Designing an antibody Fv against a DUF1488 family protein from Duganella

The surface that the binder covers on this Duganella protein of the DUF1488 family is made of the N-terminal stretch, a loop farther along the chain and the helical segment after that loop. It mixes charged, polar and nonpolar side chains. All structures here are computed, and every effect on binding is a judgment from the modelled interface, with nothing measured.

Target sequence: MEQEHGVRNVNKSAFGDFIDFDLRVVDSWRQCRISGTALVMLGSPAKVSGLKAFELYEARIGQIAASLSTTRAGGGRLAIISSDI

Starting Fv: VH: EVQLQESGPSLVKPSQTLSLTCSVTGDSISNRFWSWIRKFPGNKLEYMGYIYGAESTYYHPSLKSRISITRDTSKNQYYLQLNSVTTEDTATYYCARTITGYWGQGTSVTVSS VL: DIVLTQSPATLSVTPGDSVSLSCRASQSVYNVLHWYQQKSHESPRLLIKYATTLVSGIPSRFSGSGSGTDFTLSINSVETEDFGMYFCQQLIQSPDTFGGGTKLEIK

Here is the predicted structure of the unmutated complex.
């Protein structure tokens, strides 16, 4: 079963093609972002992008972010790029 | 658990404005796509439009001269206004987040004199 | 707009029969197609997401197949609670459009 993860504050980043979001981690929220290229790869072969793609694949994005957060500890924003897909 | 509930009048006269409210519980309406859909007699579904954030809306082209979708995040509600209604606007109206399959129970609206 | 054509419009069956419902898109929607059940006086209930993924809590007698333009919802051994309307929806291109529906009714 696909596990649901808390995701909030989904917005286009000010620069580049990233979508920013927060991921629920135990009792707090971790800042994350996902690249446009990674979003296209998640939706492949569908040709969706941007906020629509994020909404369509939010559950998978949350799972990937949660997995990466266990190996990429730190104070900085967690970036999900195409190589993470 | 996310729940949506429509409210508003069940009877509206032609030429008036239909105003409906969707109350959302179990999740914040901020930064998600929230939709209005209607089902006509004869079981035809029409996607009316959505709101995302404070300013980002989409309206079906056939409705865009008469429709407005707005929100109030402090009440966790979003709204439908449909101006200048006719009897052809008689339908069951749903608020929904269709990507996740969350729908309200629907509210029946009849437009008649 | 992407047109979804569902067939047949009505399907009359006896409980225990296995059935397939068709949804055809006017252009490729890839796998971004959902299937809903709607019973009288109820809201739509999501059965299958992304063409083939069974939603948690939906009985395993329901399954979806297809990609691109041709999609099928299958019900293995129809039960009495399965009678009602079935809709497909594409979500890849605004406006998100619905099929005209298939009514599954008791023979």
């Amino acid at each position: 079963m696909e596990q649901e993860h808390g995701v909030r504050n989904v917005n286009k980043s000010a620069f580049g093609d990233f979508i920013d979001f927060d991921l629920r981690v135990v009792d707090s929220w971790r800042q994350c972002r996902i690249s446009g290229t990674a979003l296209v790869m998640l939706g492949s072969p569908a040709k969706v992008s941007g906020l629509k793609a994020f909404e369509l694949y939010e559950a998978r994005i949350g799972q990937i972010a949660a997995s990466l957060s266990t190996t990429r500890a730190g104070g900085g924003r967690l970036a999900i790029i195409s190589s993470d897909i | 658990e996310v729940q949506l509930q429509e409210s508003g009048p069940s009877l509206v006269k032609p030429s008036q404005t239909l105003s409906l409210t969707c109350s959302v519980t179990g999740d914040s309406i901020s930064n998600r796509f929230w939709s209005w859909i209607r089902k006509f007699p004869g079981n035809k579904l029409e996607y009316m439009g959505y709101i995302y954030g404070a300013e980002s809306t989409y309206y079906h082209p056939s409705l865009k001269s008469r429709i407005s979708i707005t929100r109030d995040t402090s009440k966790n509600q979003y709204y439908l206004q449909l101006n200048s209604v006719t009897t052809e606007d008689t339908a069951t109206y749903y608020c929904a987040r269709t990507i996740t399959g969350y729908w309200g129970q629907g509210t029946s609206v009849t437009v008649s004199s | 707009d992407i047109v979804l054509t569902q067939s047949p419009a009505t399907l009359s069956v006896t409980p225990g029969d296995s059935v397939s419902l068709s949804c055809r898109a006017s252009q490729s929607v890839y796998n971004v197609l959902h299937w809903y059940q709607q019973k009288s006086h109820e809201s739509p209930r999501l059965l299958i997401k992304y063409a083939t993924t069974l939603v948690s809590g939906i009985p395993s007698r329901f399954s979806g197949s297809g990609s691109g333009t041709d999609f099928t919802l299958s019900i293995n051994s129809v039960e009495t609670e399965d009678f009602g309307m079935y809709f497909c929806q594409q979500l890849i291109q605004s406006p998100d459009t619905f099929g005209g529906g298939t009514k599954l009714e008791i023979k």

Binder residues are marked heavy or light and numbered sequentially along each chain; all other residues belong to the target. Each mutant is built on and compared with the reference, the best design so far.

1. Light V32I, in CDR-L1, is predicted to improve binding. The starting Fv cannot be placed reliably on the target, whereas the mutant docks with light I32 against L56. Isoleucine is a methylene larger than valine, and the extra reach plausibly helps it meet this leucine. The mutant becomes the reference.

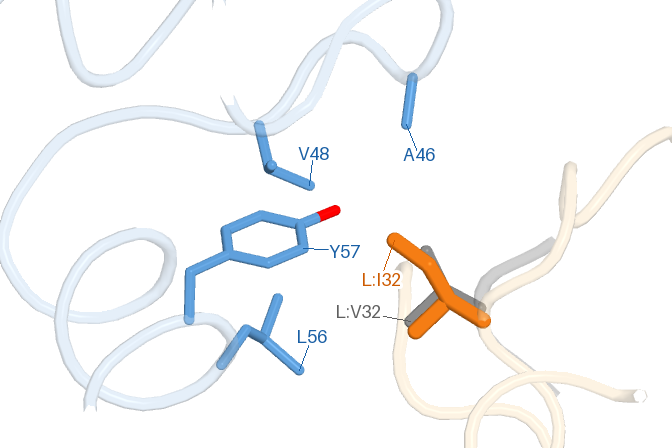
Light V32I near target A46, V48, L56 and Y57, with the old side chain gray, the new one orange and target residues blue. The close-ups each come from a single predicted structure, whose polar contacts are dashed; the text counts only contacts that most of the models share.

2. Heavy I99V, in CDR-H3, leaves predicted binding about the same. Valine rests against E55 and L56 as isoleucine does, so a slightly smaller branched side chain seems adequate. Elsewhere, the hydrogen bond from the heavy F33 backbone to E55 and the salt bridge from light D96 to K52 drop out at no evident cost. The reference keeps isoleucine.

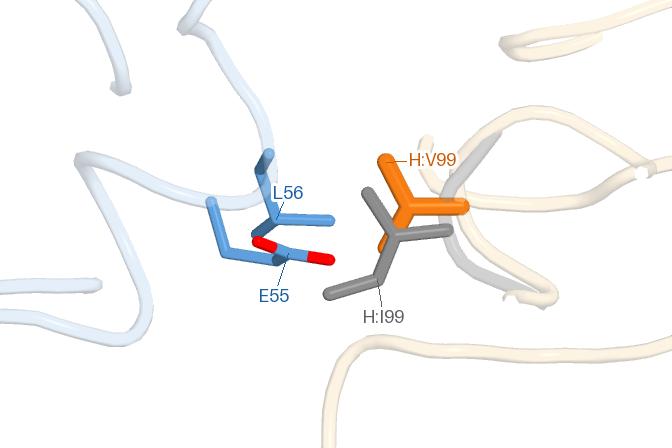
Heavy I99V beside target E55 and L56.

3. Light D96S, in CDR-L3, is predicted to impair binding severely. The aspartate forms a salt bridge with K52; with serine, short and uncharged, the docking becomes uncertain. Losing the charge is a likely cause, although the previous mutant tolerates losing the bridge itself, so the aspartate may do more than make this pair.

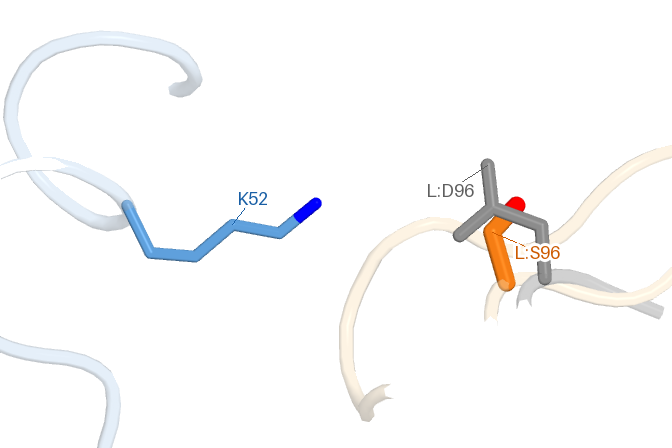
Light D96S beside target K52.

4. With heavy N31L, in CDR-H1, predicted binding is greatly impaired. The asparagine lies against N9 and V10 and hydrogen-bonds to the V10 backbone and to N11. Leucine is similar in size but has no amide to make those bonds, which probably explains why the mutant finds no dependable placement.

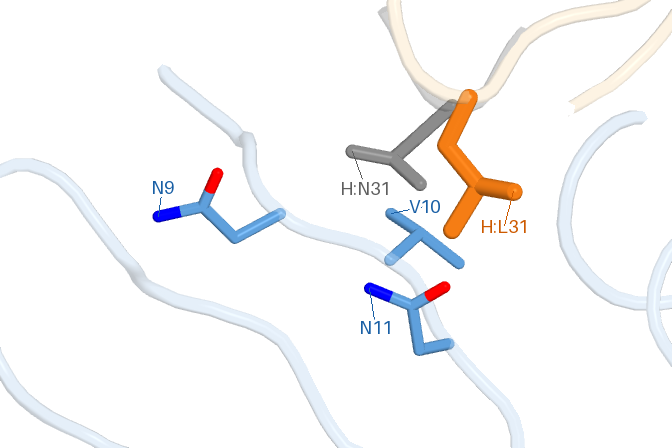
Heavy N31L, laid onto the reference pose, with target N9, V10 and N11.

5. Heavy I99R is predicted to impair binding sharply. Isoleucine's contacts with E55 and L56 give way to an unsettled model. An arginine might be expected to pair with the glutamate, but the result suggests that a long, charged side chain fits poorly where a compact nonpolar one sits.

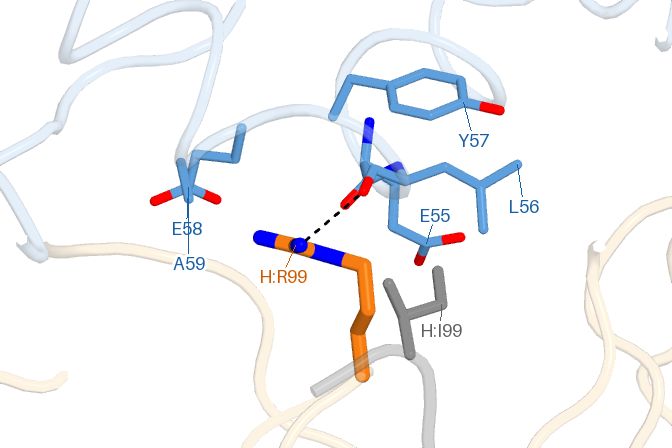
Heavy I99R with target residues E55 through A59.

6. Light D96W is also predicted to impair binding by a wide margin. Tryptophan cannot replace the salt bridge to K52, and no clear binding mode emerges. Since small serine and bulky tryptophan fare alike, the missing carboxylate is a simpler explanation than size.

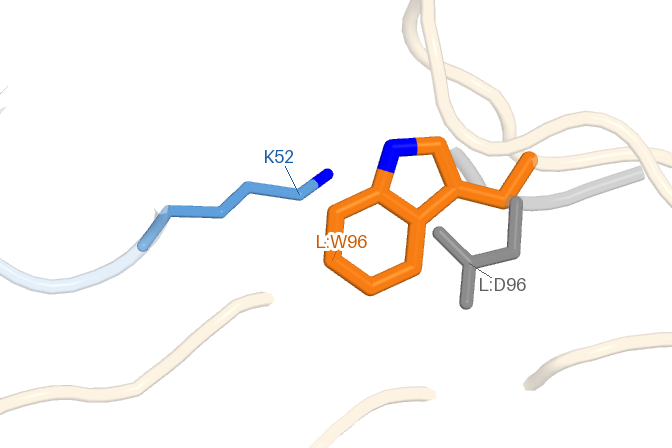
Light D96W, laid onto the reference pose, with target K52.

7. Heavy F33N, in CDR-H1, is predicted to impair binding. The phenylalanine lies against L51, K52 and E55, and its backbone hydrogen-bonds to E55. With asparagine, the position of the Fv is in doubt. Lysine and glutamate have nonpolar stems, and together with the leucine these probably suit a broad ring better than a small amide.

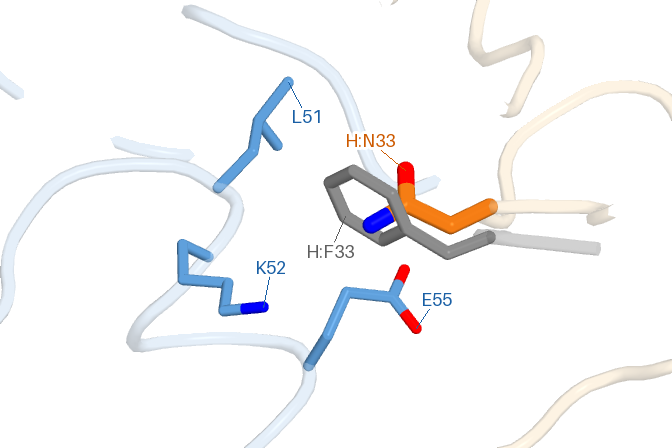
Heavy F33N against target L51, K52 and E55.

8. For light L91V, in CDR-L3, the prediction is strongly impaired binding. Light L91 hydrogen-bonds to K52 through its backbone, which valine also has, yet the mutant docks unreliably. The contacts do not explain this. Branching closer to the backbone might disturb the loop or its packing within the Fv.

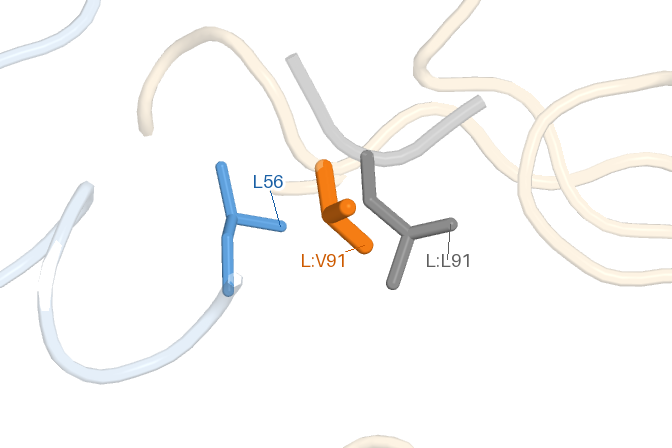
Light L91V near target L56.

9. Heavy F33V is predicted to impair binding. Valine keeps the position nonpolar, but the ring's contacts with L51, K52 and E55 are replaced by another uncertain model. Taken with the asparagine mutant, this suggests that the site needs the size or flat shape of phenylalanine as well as its nonpolar character.

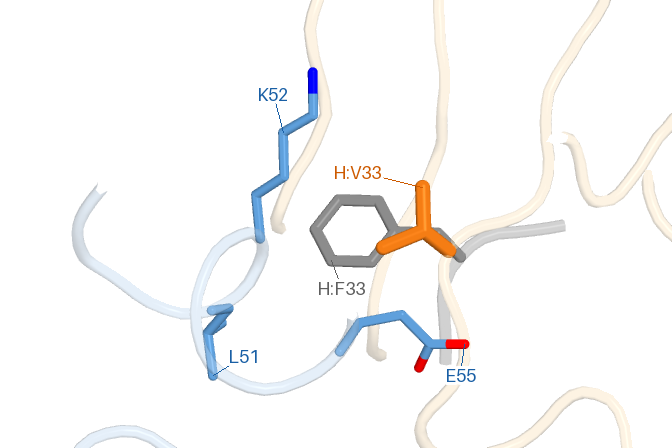
Heavy F33V against target L51, K52 and E55.

10. Heavy R32K, in CDR-H1, is predicted to impair binding greatly. The arginine hydrogen-bonds to the V7 backbone and forms a salt bridge with E58, linking the N-terminal stretch to the helical segment. Lysine preserves the charge, but the Fv no longer settles in place. The longer reach and forked, hydrogen-bonding tip of arginine are probably needed to serve both partners.

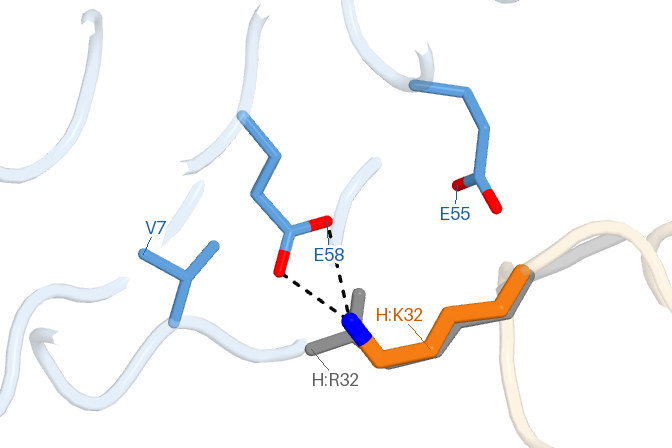
Heavy R32K with target V7, E55 and E58.

11. Heavy D27Y, in CDR-H1, is predicted to improve binding greatly. The aspartate has no lasting contact with the target, while tyrosine lies along E2, Q3 and E4. The gain may come both from added contact surface and from removing a negative charge near these glutamates. The heavy F33 backbone bond to E55 is lost, again without apparent harm. This mutant, which also carries light V32I, becomes the reference.

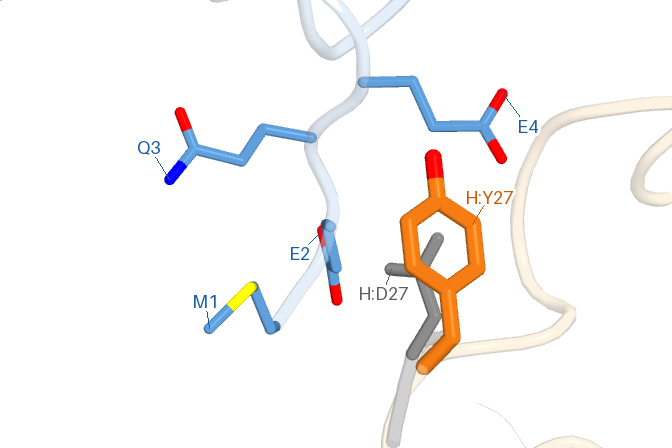
Heavy D27Y with target M1, E2, Q3 and E4, the old binder laid onto the new pose.

12. Light Y30G, in CDR-L1, is predicted to impair binding. The tyrosine covers P45 and A46 and hydrogen-bonds to the P45 backbone, whereas glycine makes no persistent contact. Aromatic rings stack well on proline, so losing that surface and the bond probably accounts for the decline. Glycine may also loosen the loop.

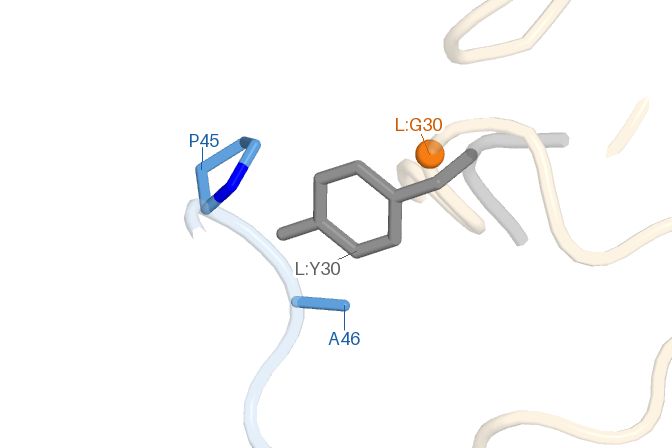
Light Y30G beside target P45 and A46.

13. Heavy I99P is predicted to impair binding severely. Isoleucine touches E55 in the current reference, and proline touches both E55 and L56, but the whole Fv shifts. Heavy Y27 gains a hydrogen bond to E4 and heavy Y52 gains contact with V10. Meanwhile, heavy Y27 leaves E2, and heavy N31 loses both its contact with N9 and its bond to the V10 backbone. Proline's constrained backbone may reshape CDR-H3, at a cost that is felt across the interface.

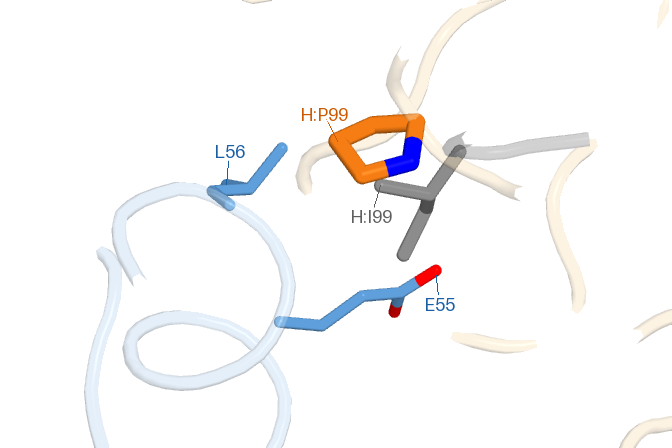
Heavy I99P beside target E55 and L56.

14. With heavy S28R, in CDR-H1, predicted binding is impaired. Serine sits against E2 and hydrogen-bonds to it; arginine, despite its complementary charge, holds no stable contact. The heavy F33 backbone regains its bond to E55, but heavy Y27 loses E2, heavy N31 loses N9, and heavy Y52 loses its bond to the V10 backbone. The long side chain seems to disturb the close fit along the N-terminal stretch.

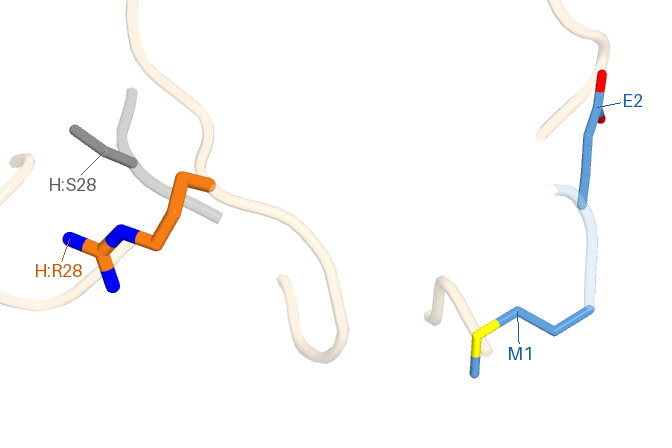
Heavy S28R near target M1 and E2.

15. Light Y50M, in CDR-L2, is predicted to improve binding. Tyrosine rests on L56 and hydrogen-bonds to its backbone, while methionine gives up both interactions and lies against Y57. Its flexible, sulfur-containing side chain suits an aromatic partner, which may outweigh the lost bond. The change is kept.

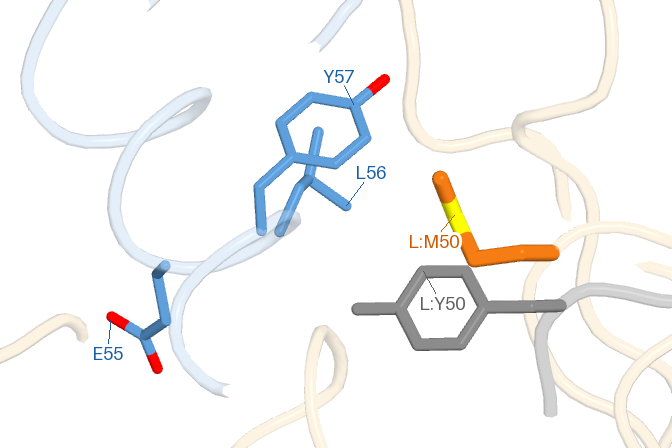
Light Y50M with target E55, L56 and Y57.

The best design overall is light V32I + heavy D27Y + light Y50M. It is predicted to bind far better than the starting Fv, and its interface is modelled with confidence.

Final Fv: VH: EVQLQESGPSLVKPSQTLSLTCSVTGYSISNRFWSWIRKFPGNKLEYMGYIYGAESTYYHPSLKSRISITRDTSKNQYYLQLNSVTTEDTATYYCARTITGYWGQGTSVTVSS VL: DIVLTQSPATLSVTPGDSVSLSCRASQSVYNILHWYQQKSHESPRLLIKMATTLVSGIPSRFSGSGSGTDFTLSINSVETEDFGMYFCQQLIQSPDTFGGGTKLEIK

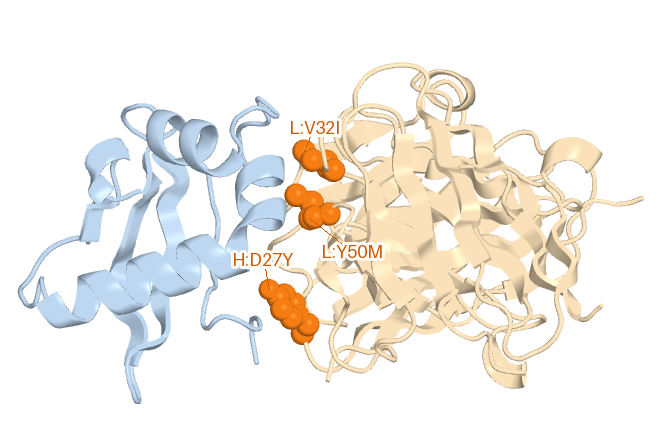
The whole final complex, with the target pale blue, the binder pale orange and the side chains that differ from the start as orange spheres.

Along the target's N-terminal stretch, the predictions favor a ring at heavy 27 to cover E2 and Q3, a small polar serine at heavy 28, and an amide at heavy 31 to bond with the V10 backbone. Arginine at heavy 32 ties V7 to E58. Heavy Y52, untested here, also bonds to the V10 backbone and touches L51.

On the loop and helical segment, they favor nonpolar cover: phenylalanine at heavy 33 for L51 and K52, isoleucine or valine at heavy 99 for E55 and L56, tyrosine at light 30 for P45 and A46, isoleucine at light 32 for A46, V48 and L56, and methionine at light 50 for Y57. K52 is met by aspartate at light 96 and by the backbone of light 91, where leucine is preferred to valine. Heavy R97 pairs with E55 and light I92 touches V48, though neither is varied.

The predictions argue against shrinking the rings at heavy 33 and light 30, removing the charge at light 96 or the amide at heavy 31, and placing proline at heavy 99. Nearby glutamates do not make just any positive side chain suitable: arginine at heavy 28 or 99 and lysine at heavy 32 are all predicted to impair binding.